User: The target is a DUF6881 domain-containing protein from Pseudomonadota.

Target sequence: MNYLKVRWNHANPNDPVLLMSELDADRYEVRKVEVFADKRLGFAGKDQSSEKTILGEKPVPSASDIAADSQFVVETLDAEEFEKIWLAAVSGSRWQS

Starting nanobody, numbered sequentially along the chain: EVQLLESGGGEVQPGGSLRLSCAASGFTLSDDDMSWYRQAPGKQREWVSVIYKDGTISYAESVKGRFTISRDNAKNTLYLQMSSLRAEDTAVYYCVRIEREGPNPFLVATAYWGQGTLVTVKP

Predicted complex (target, then binder):
């Protein structure tokens, strides 16, 4: 699994400010956590999802392609960090980083 | 065919104001996310502002509080009102129609670019 963390610079309260994805070998999302400006977490996975978060149906672009647009900043993320954030999201916790 | 035609660029003193326009044809402007980008000589393209089809708006931090994006759906025209202009705002400004694909904002299906309009803020 590969892990992707994208910070999205914007001021819209209805869109996530941070998108974190667990990707398979073909770069399809298998789990996702979204962070909103008010620190709420959205999540999506195989068997459970919050109401408004959806897994993409297309491969996620490379980190360098995403970062070519300056409204996005790609940051590092590993499996241990993702699992902690995933458990927080499904338990209804708020973003604490 | 999709066409985007920017206008309103020119020379201005520091602290001055300009209003850029982007006349759109071949599509209904409010059906898509519309953006302004700029490119200064010798630099990479920089996102400036977006108005989403639902009407919500975002700005790059460097222009927040000084620039205002808007649209007039009756005229199918996008605007960028620029105020408190600085030398670092000198660039060619582009109107951009972005067709995104799916729930991820970084996955763009197609982007259509205007030819640009030059804004020069004198030192």
């Amino acid at each position: 699994m590969n892990y992707l963390k994208v910070r999205w610079n914007h001021a819209n309260p209805n869109d996530p400010v941070l998108l974190m994805s667990e990707l398979d070998a073909d770069r399809y999302e298998v789990r996702k956590v979204e962070v909103f400006a008010d620190k709420r977490l959205g999540f999506a996975g195989k068997d459970q999802s919050s109401e408004k978060t959806i897994l993409g149906e297309k491969p996620v672009p490379s980190a360098s392609d995403i970062a070519a647009d300056s409204q996005f900043v790609v940051e590092t993320l590993d499996a241990e960090e993702f699992e902690k954030i995933w458990l927080a999201a499904v338990s209804g916790s708020r973003w604490q980083s | 065919e999709v066409q985007l035609l920017e206008s309103g660029g020119g020379e201005v003193q520091p602290g001055g104001s300009l209003r850029l326009s982007c006349a759109a044809s071949g599509f209904t402007l409010s059906d898509d996310d519309m953006s302004w980008y700029r490119q200064a000589p010798g630099k990479q393209r920089e996102w400036v502002s977006v108005i989403y089809k639902d009407g919500t708006i975002s700005y790059a931090e460097s222009v927040k509080g000084r620039f205002t994006i808007s649209r007039d759906n009756a005229k199918n025209t996008l605007y960028l009102q620029m105020s408190s202009l600085r030398a670092e705002d000198t660039a060619v400004y582009y109107c951009v129609r972005i067709e995104r694909e799916g729930p991820n904002p970084f996955l763009v299906a197609t982007a259509y670019w205007g030819q640009g309009t030059l804004v020069t803020v004198k030192p």

All structures and effects on binding here come from a prediction model, not from experiments.

What does P105W in the binder's CDR3 do?

Reply: It ranks lower than the starting design. The proline rests against the target's W8, L19 and F72, and with tryptophan the binder has no reliable placement. This hydrophobic patch probably has room for a compact ring but not a bulky indole.

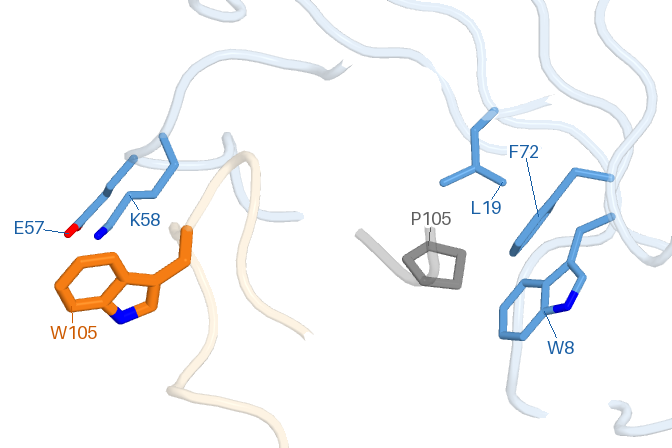
P105W is overlaid on the earlier pose, with the old side chain in gray, the new one in orange and target residues, including W8, L19 and F72, in blue. These views use one predicted model apiece and draw its polar contacts as dashes; the description keeps to bonds found in a majority of the models.

User: What about Y52F in CDR2?

Reply: That is a predicted gain, and it becomes the running best. The tyrosine lies against the target's W8; phenylalanine keeps that contact and adds N12. Removing the hydroxyl may let the ring settle closer to this target loop.

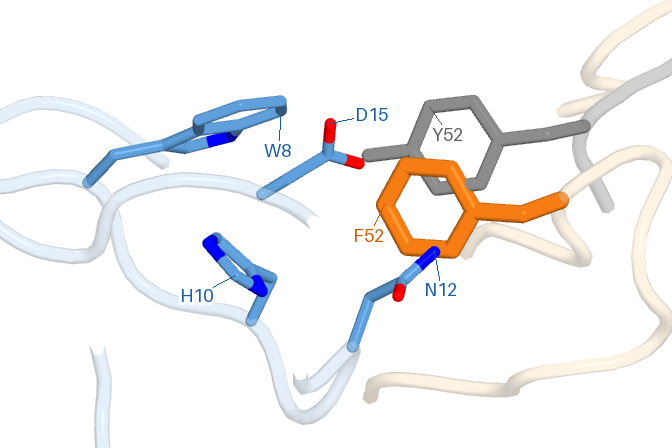
Y52F is shown with target residues W8, H10, N12 and D15.

User: With F52 in place, how does P103R in CDR3 fare?

Reply: It ranks worse, so the proline stays. P103 contacts the target's I54 and G56, whereas the arginine variant cannot be positioned with confidence. Proline's rigidity may help shape this version of the loop.

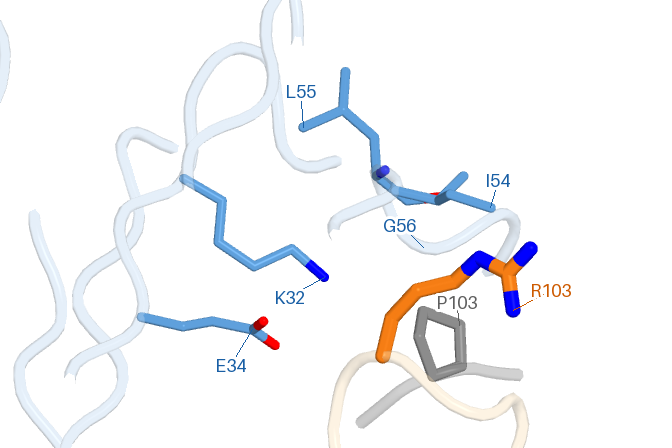
P103R is shown with target residues K32, E34, I54 and G56.

User: And N104Q, next along the loop?

Reply: The predicted loss is large. N104 hydrogen-bonds to the target's E29 and K32, and no dependable complex emerges with glutamine. Both carry an amide, so the extra methylene probably puts it out of register with those partners.

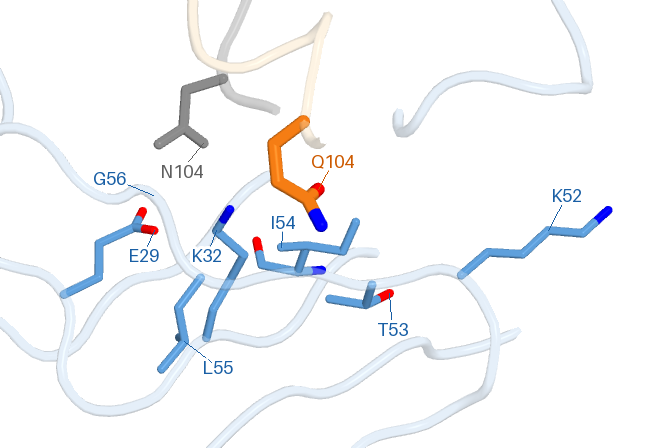
N104Q is overlaid on the earlier pose near target residues E29 and K32.

User: What happens with F106L in CDR3?

Reply: It is expected to hurt. F106 sits in a hydrophobic pocket formed by the target's V6, V60, P61, I66 and F72. Leucine leaves the docking uncertain, perhaps because it fills less of that space.

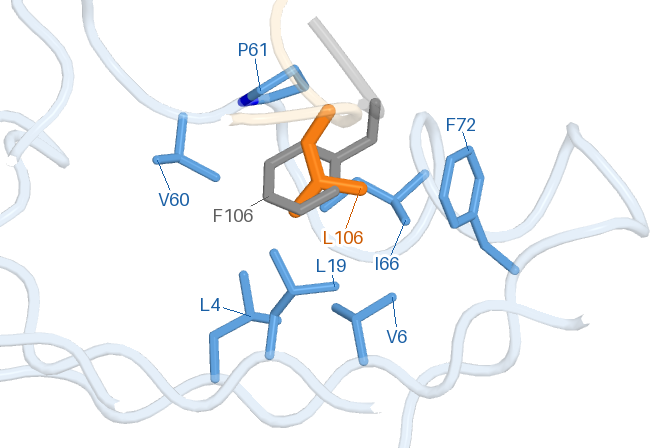
F106L is shown among target residues V6, V60, P61, I66 and F72.

User: How about S58G in CDR2?

Reply: The ranking is essentially unchanged, and the running best keeps its serine. S58 touches the target's H10, while glycine makes no lasting contact, suggesting that this interaction contributes little.

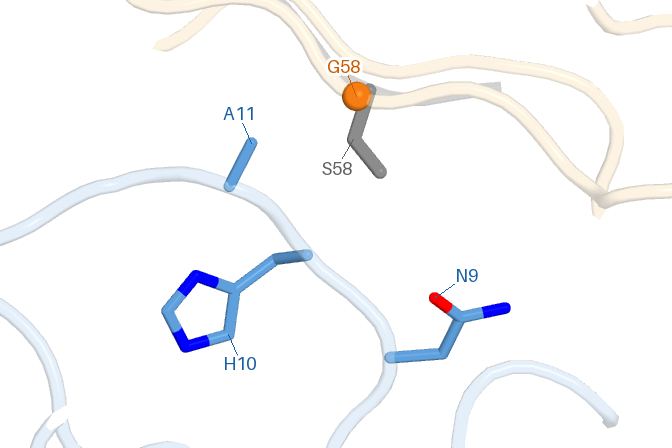
S58G is shown beside target residues N9, H10 and A11.

User: What does T56G/E101R/P105E do across CDR2 and CDR3?

Reply: It ranks far lower. In the running best, T56 meets the target's N12, E101 forms a salt bridge with its K58, and P105 covers the W8 patch. The variant has no trustworthy binding mode. Arginine could repel K58, and glutamate would suit the nonpolar patch poorly, but this trial cannot separate the causes.

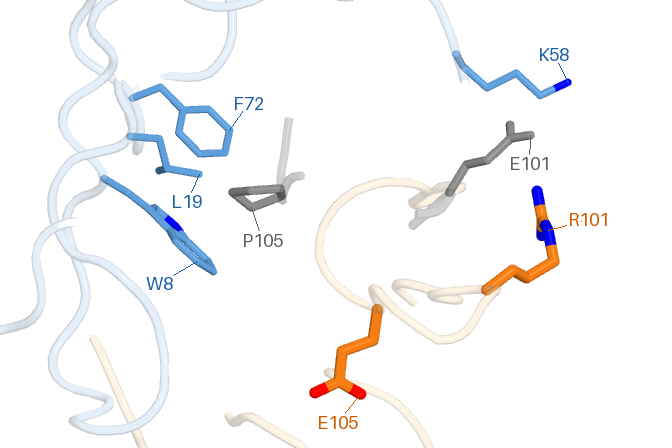
E101R and P105E are overlaid on the earlier pose with target residues W8, L19, K58 and F72.

User: And D54G/P103R/F106W, in the same two loops?

Reply: This ranks far higher and becomes the running best. D54 only grazes the target's N12, and glycine has no consistent contact. R103 keeps proline's contact with target I54, gives up G56 and hydrogen-bonds to the backbone of K52. W106 retains phenylalanine's pocket contacts and also reaches target L19, plausibly filling the space better.

The binder also shifts. Its framework W47 now meets target D69, its R100 forms a salt bridge with D15, and its E101 lies against G56. Meanwhile, binder S58 eases away from H10, and L107 from K58 and P61. No single substitution can take the credit, and since P103R alone ranks lower, its effect may depend on the others.

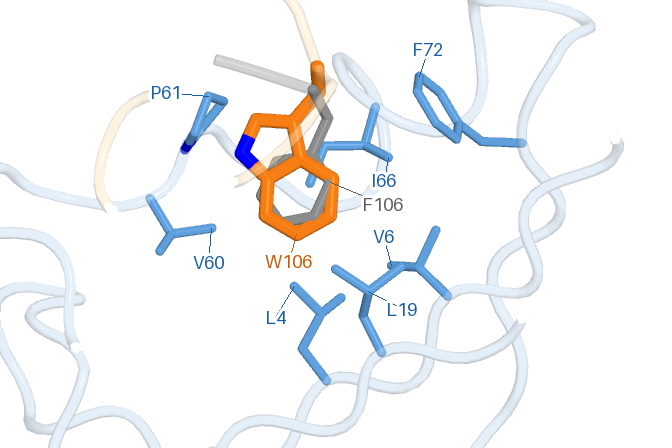
F106W is shown among target residues V6, L19, V60, P61, I66 and F72.

User: From that design, what does F52Y/E101R/G102N do?

Reply: It brings a large predicted loss. Beforehand, F52 contacts the target's W8, H10 and N12. In CDR3, E101 lies along target G56, E57 and K58, hydrogen-bonding to the E57 backbone, while the backbone of G102 bonds to target K32. The variant finds no convincing placement. The restored hydroxyl, the reversed charge and the loss of glycine's flexibility could each contribute.

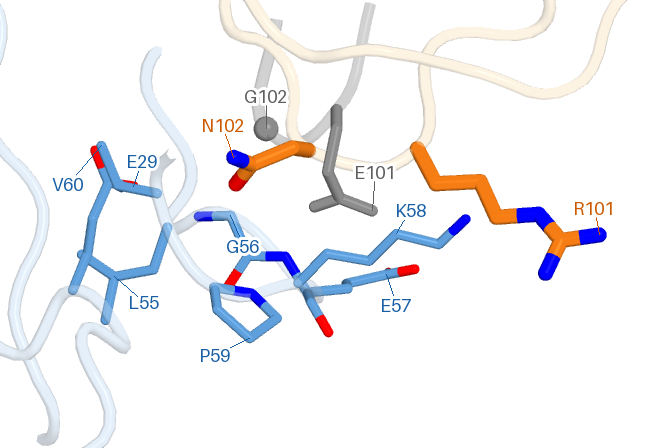
G102N and E101R are shown with target residues E29, G56, E57 and K58.

User: What about E101R/G102K/P105L, all in CDR3?

Reply: That ranks far worse. The original residues engage the target's G56 to K58 stretch, K32, and the W8 and F72 rings, respectively; none of the replacements holds a stable contact. The binder moves, and hydrogen bonds vanish from R103 to target K52 and from N104 to target E29 and K32. Together, the substitutions seem to unseat the loop.

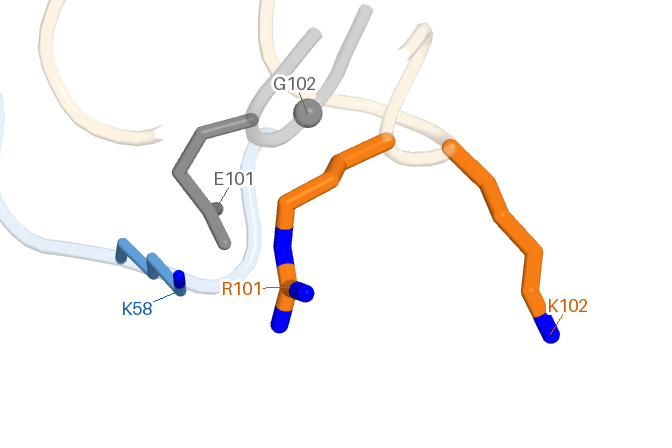
E101R and G102K are shown near target K58, with the old binder overlaid on the new pose.

User: How does F52T in CDR2 fare?

Reply: It is expected to hurt considerably. Phenylalanine spans the target's W8, H10 and N12, and the threonine variant has no well-defined pose. A short, polar side chain probably cannot replace that broad aromatic surface.

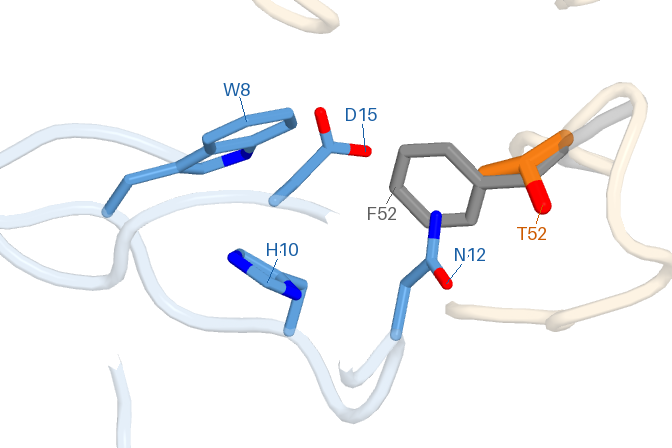
F52T is overlaid on the earlier pose with target residues W8, H10 and N12.

User: And G102Y in CDR3?

Reply: It ranks much lower. Glycine's backbone hydrogen-bonds to the target's K32, while tyrosine leaves the complex unresolved. Such a close approach may allow no room for a ring, or may need backbone angles that favor glycine.

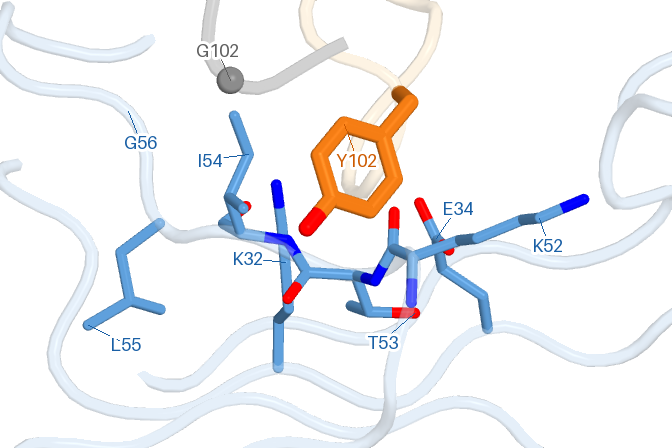
G102Y is overlaid on the earlier pose near target residues K32, E34 and I54.

User: What does E101K/G102Y/L107V do in that loop?

Reply: The result is a large predicted loss. In the running best, E101 lies by the target's K58, G102 bonds to its K32, and L107 only brushes its P61. The variant cannot be docked reliably. G102Y alone is enough for a large drop, so the effects of lysine and valine remain unknown.

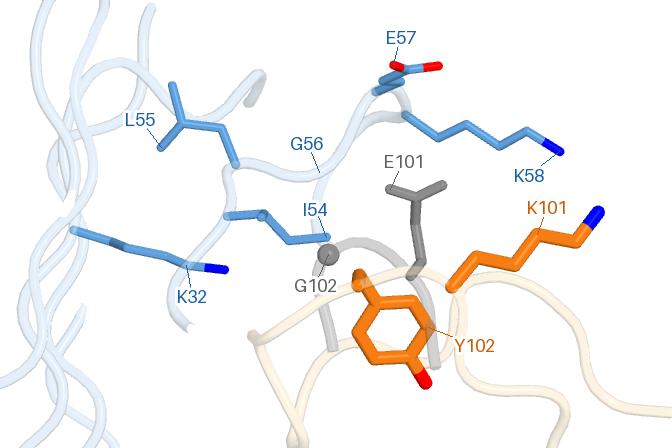
E101K and G102Y are overlaid on the earlier pose with target residues K32, G56, E57 and K58.

User: What about R103H, also in CDR3?

Reply: This ranks far below the running best. Histidine still touches the target's I54, but the bond to the K52 backbone is gone, and its own backbone bonds to K32 instead. Binder G102 loses its bond to K32, R100 its salt bridge with D15, and E101 its packing against E57. Arginine's reach may help keep the surrounding loop aligned.

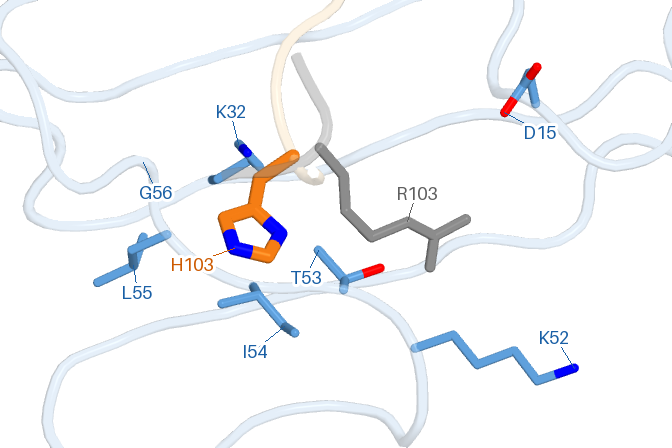
R103H is shown with target residues D15, K32, K52 and I54.

User: How does S58K in CDR2 do?

Reply: It ranks much worse. Serine now just skims the target's N9, H10 and A11, and lysine gives no credible pose. Since glycine is tolerated in the earlier design, added bulk or charge is a likelier cause than the missing serine.

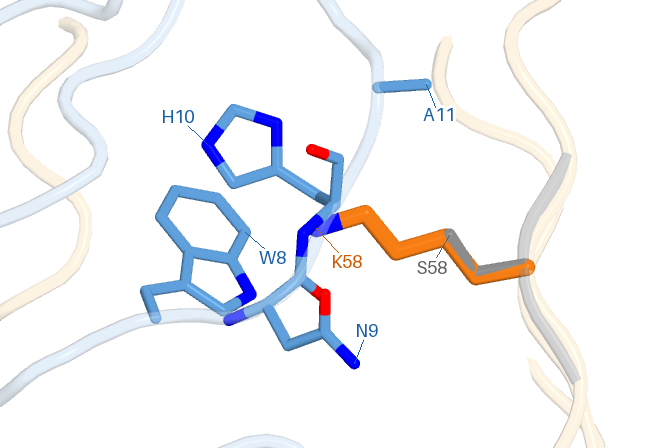
S58K is overlaid on the earlier pose beside target residues N9, H10 and A11.

User: And P105G in CDR3?

Reply: A large loss is predicted. Proline nestles against the target's W8 and F72, and with glycine the binder's position becomes uncertain. Glycine removes both nonpolar surface and backbone restraint, and either could matter.

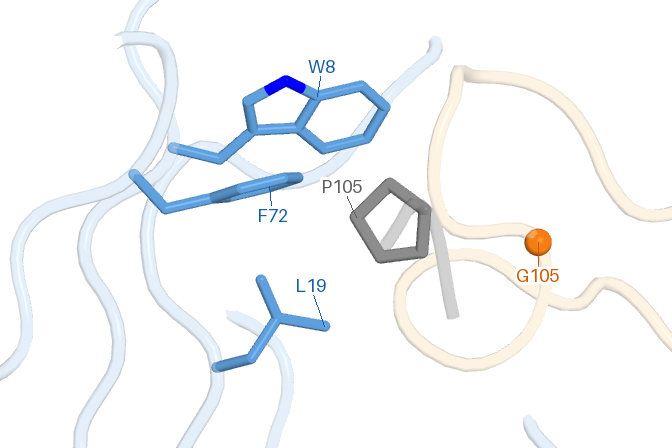
P105G is shown with target residues W8, L19 and F72.

User: Which design is best overall, and what does this target want from a binder?

Reply: The best carries Y52F/D54G/P103R/F106W. It ranks far higher than the start, and its interface is predicted with confidence.

Final sequence: EVQLLESGGGEVQPGGSLRLSCAASGFTLSDDDMSWYRQAPGKQREWVSVIFKGGTISYAESVKGRFTISRDNAKNTLYLQMSSLRAEDTAVYYCVRIEREGRNPWLVATAYWGQGTLVTVKP

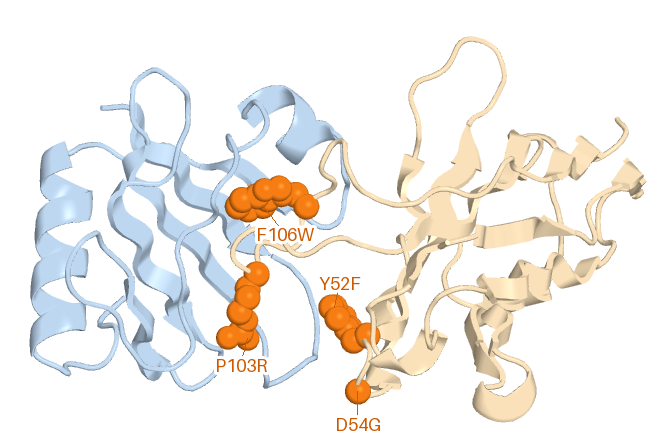
The final complex is shown with the target in pale blue, the binder in pale orange and the side chains that differ from the start as orange spheres.

The predictions favor a CDR3 that fits the target's hydrophobic surface closely: a large aromatic at 106, tryptophan in the best design, and a compact proline at 105 against target W8 and F72. Beside these, they favor precise polar contacts, with N104 bonding to target E29 and K32, G102 to K32 and, in the final loop, R103 to the K52 backbone. E101 and R100 add contacts with target E57 and D15, respectively, though neither is varied alone.

In CDR2, phenylalanine is preferred at 52 and a small residue at 58. Binder T56 meets target A11 and N12, while framework Y37 and W47 cover the region of target D69 and Q71.

The predictions disfavor bulk at 102, a longer amide at 104, tryptophan or glycine at 105, leucine at 106, histidine at 103, threonine at 52 and lysine at 58. Positive charge at 101 is also suspect, although that evidence comes only from combined substitutions.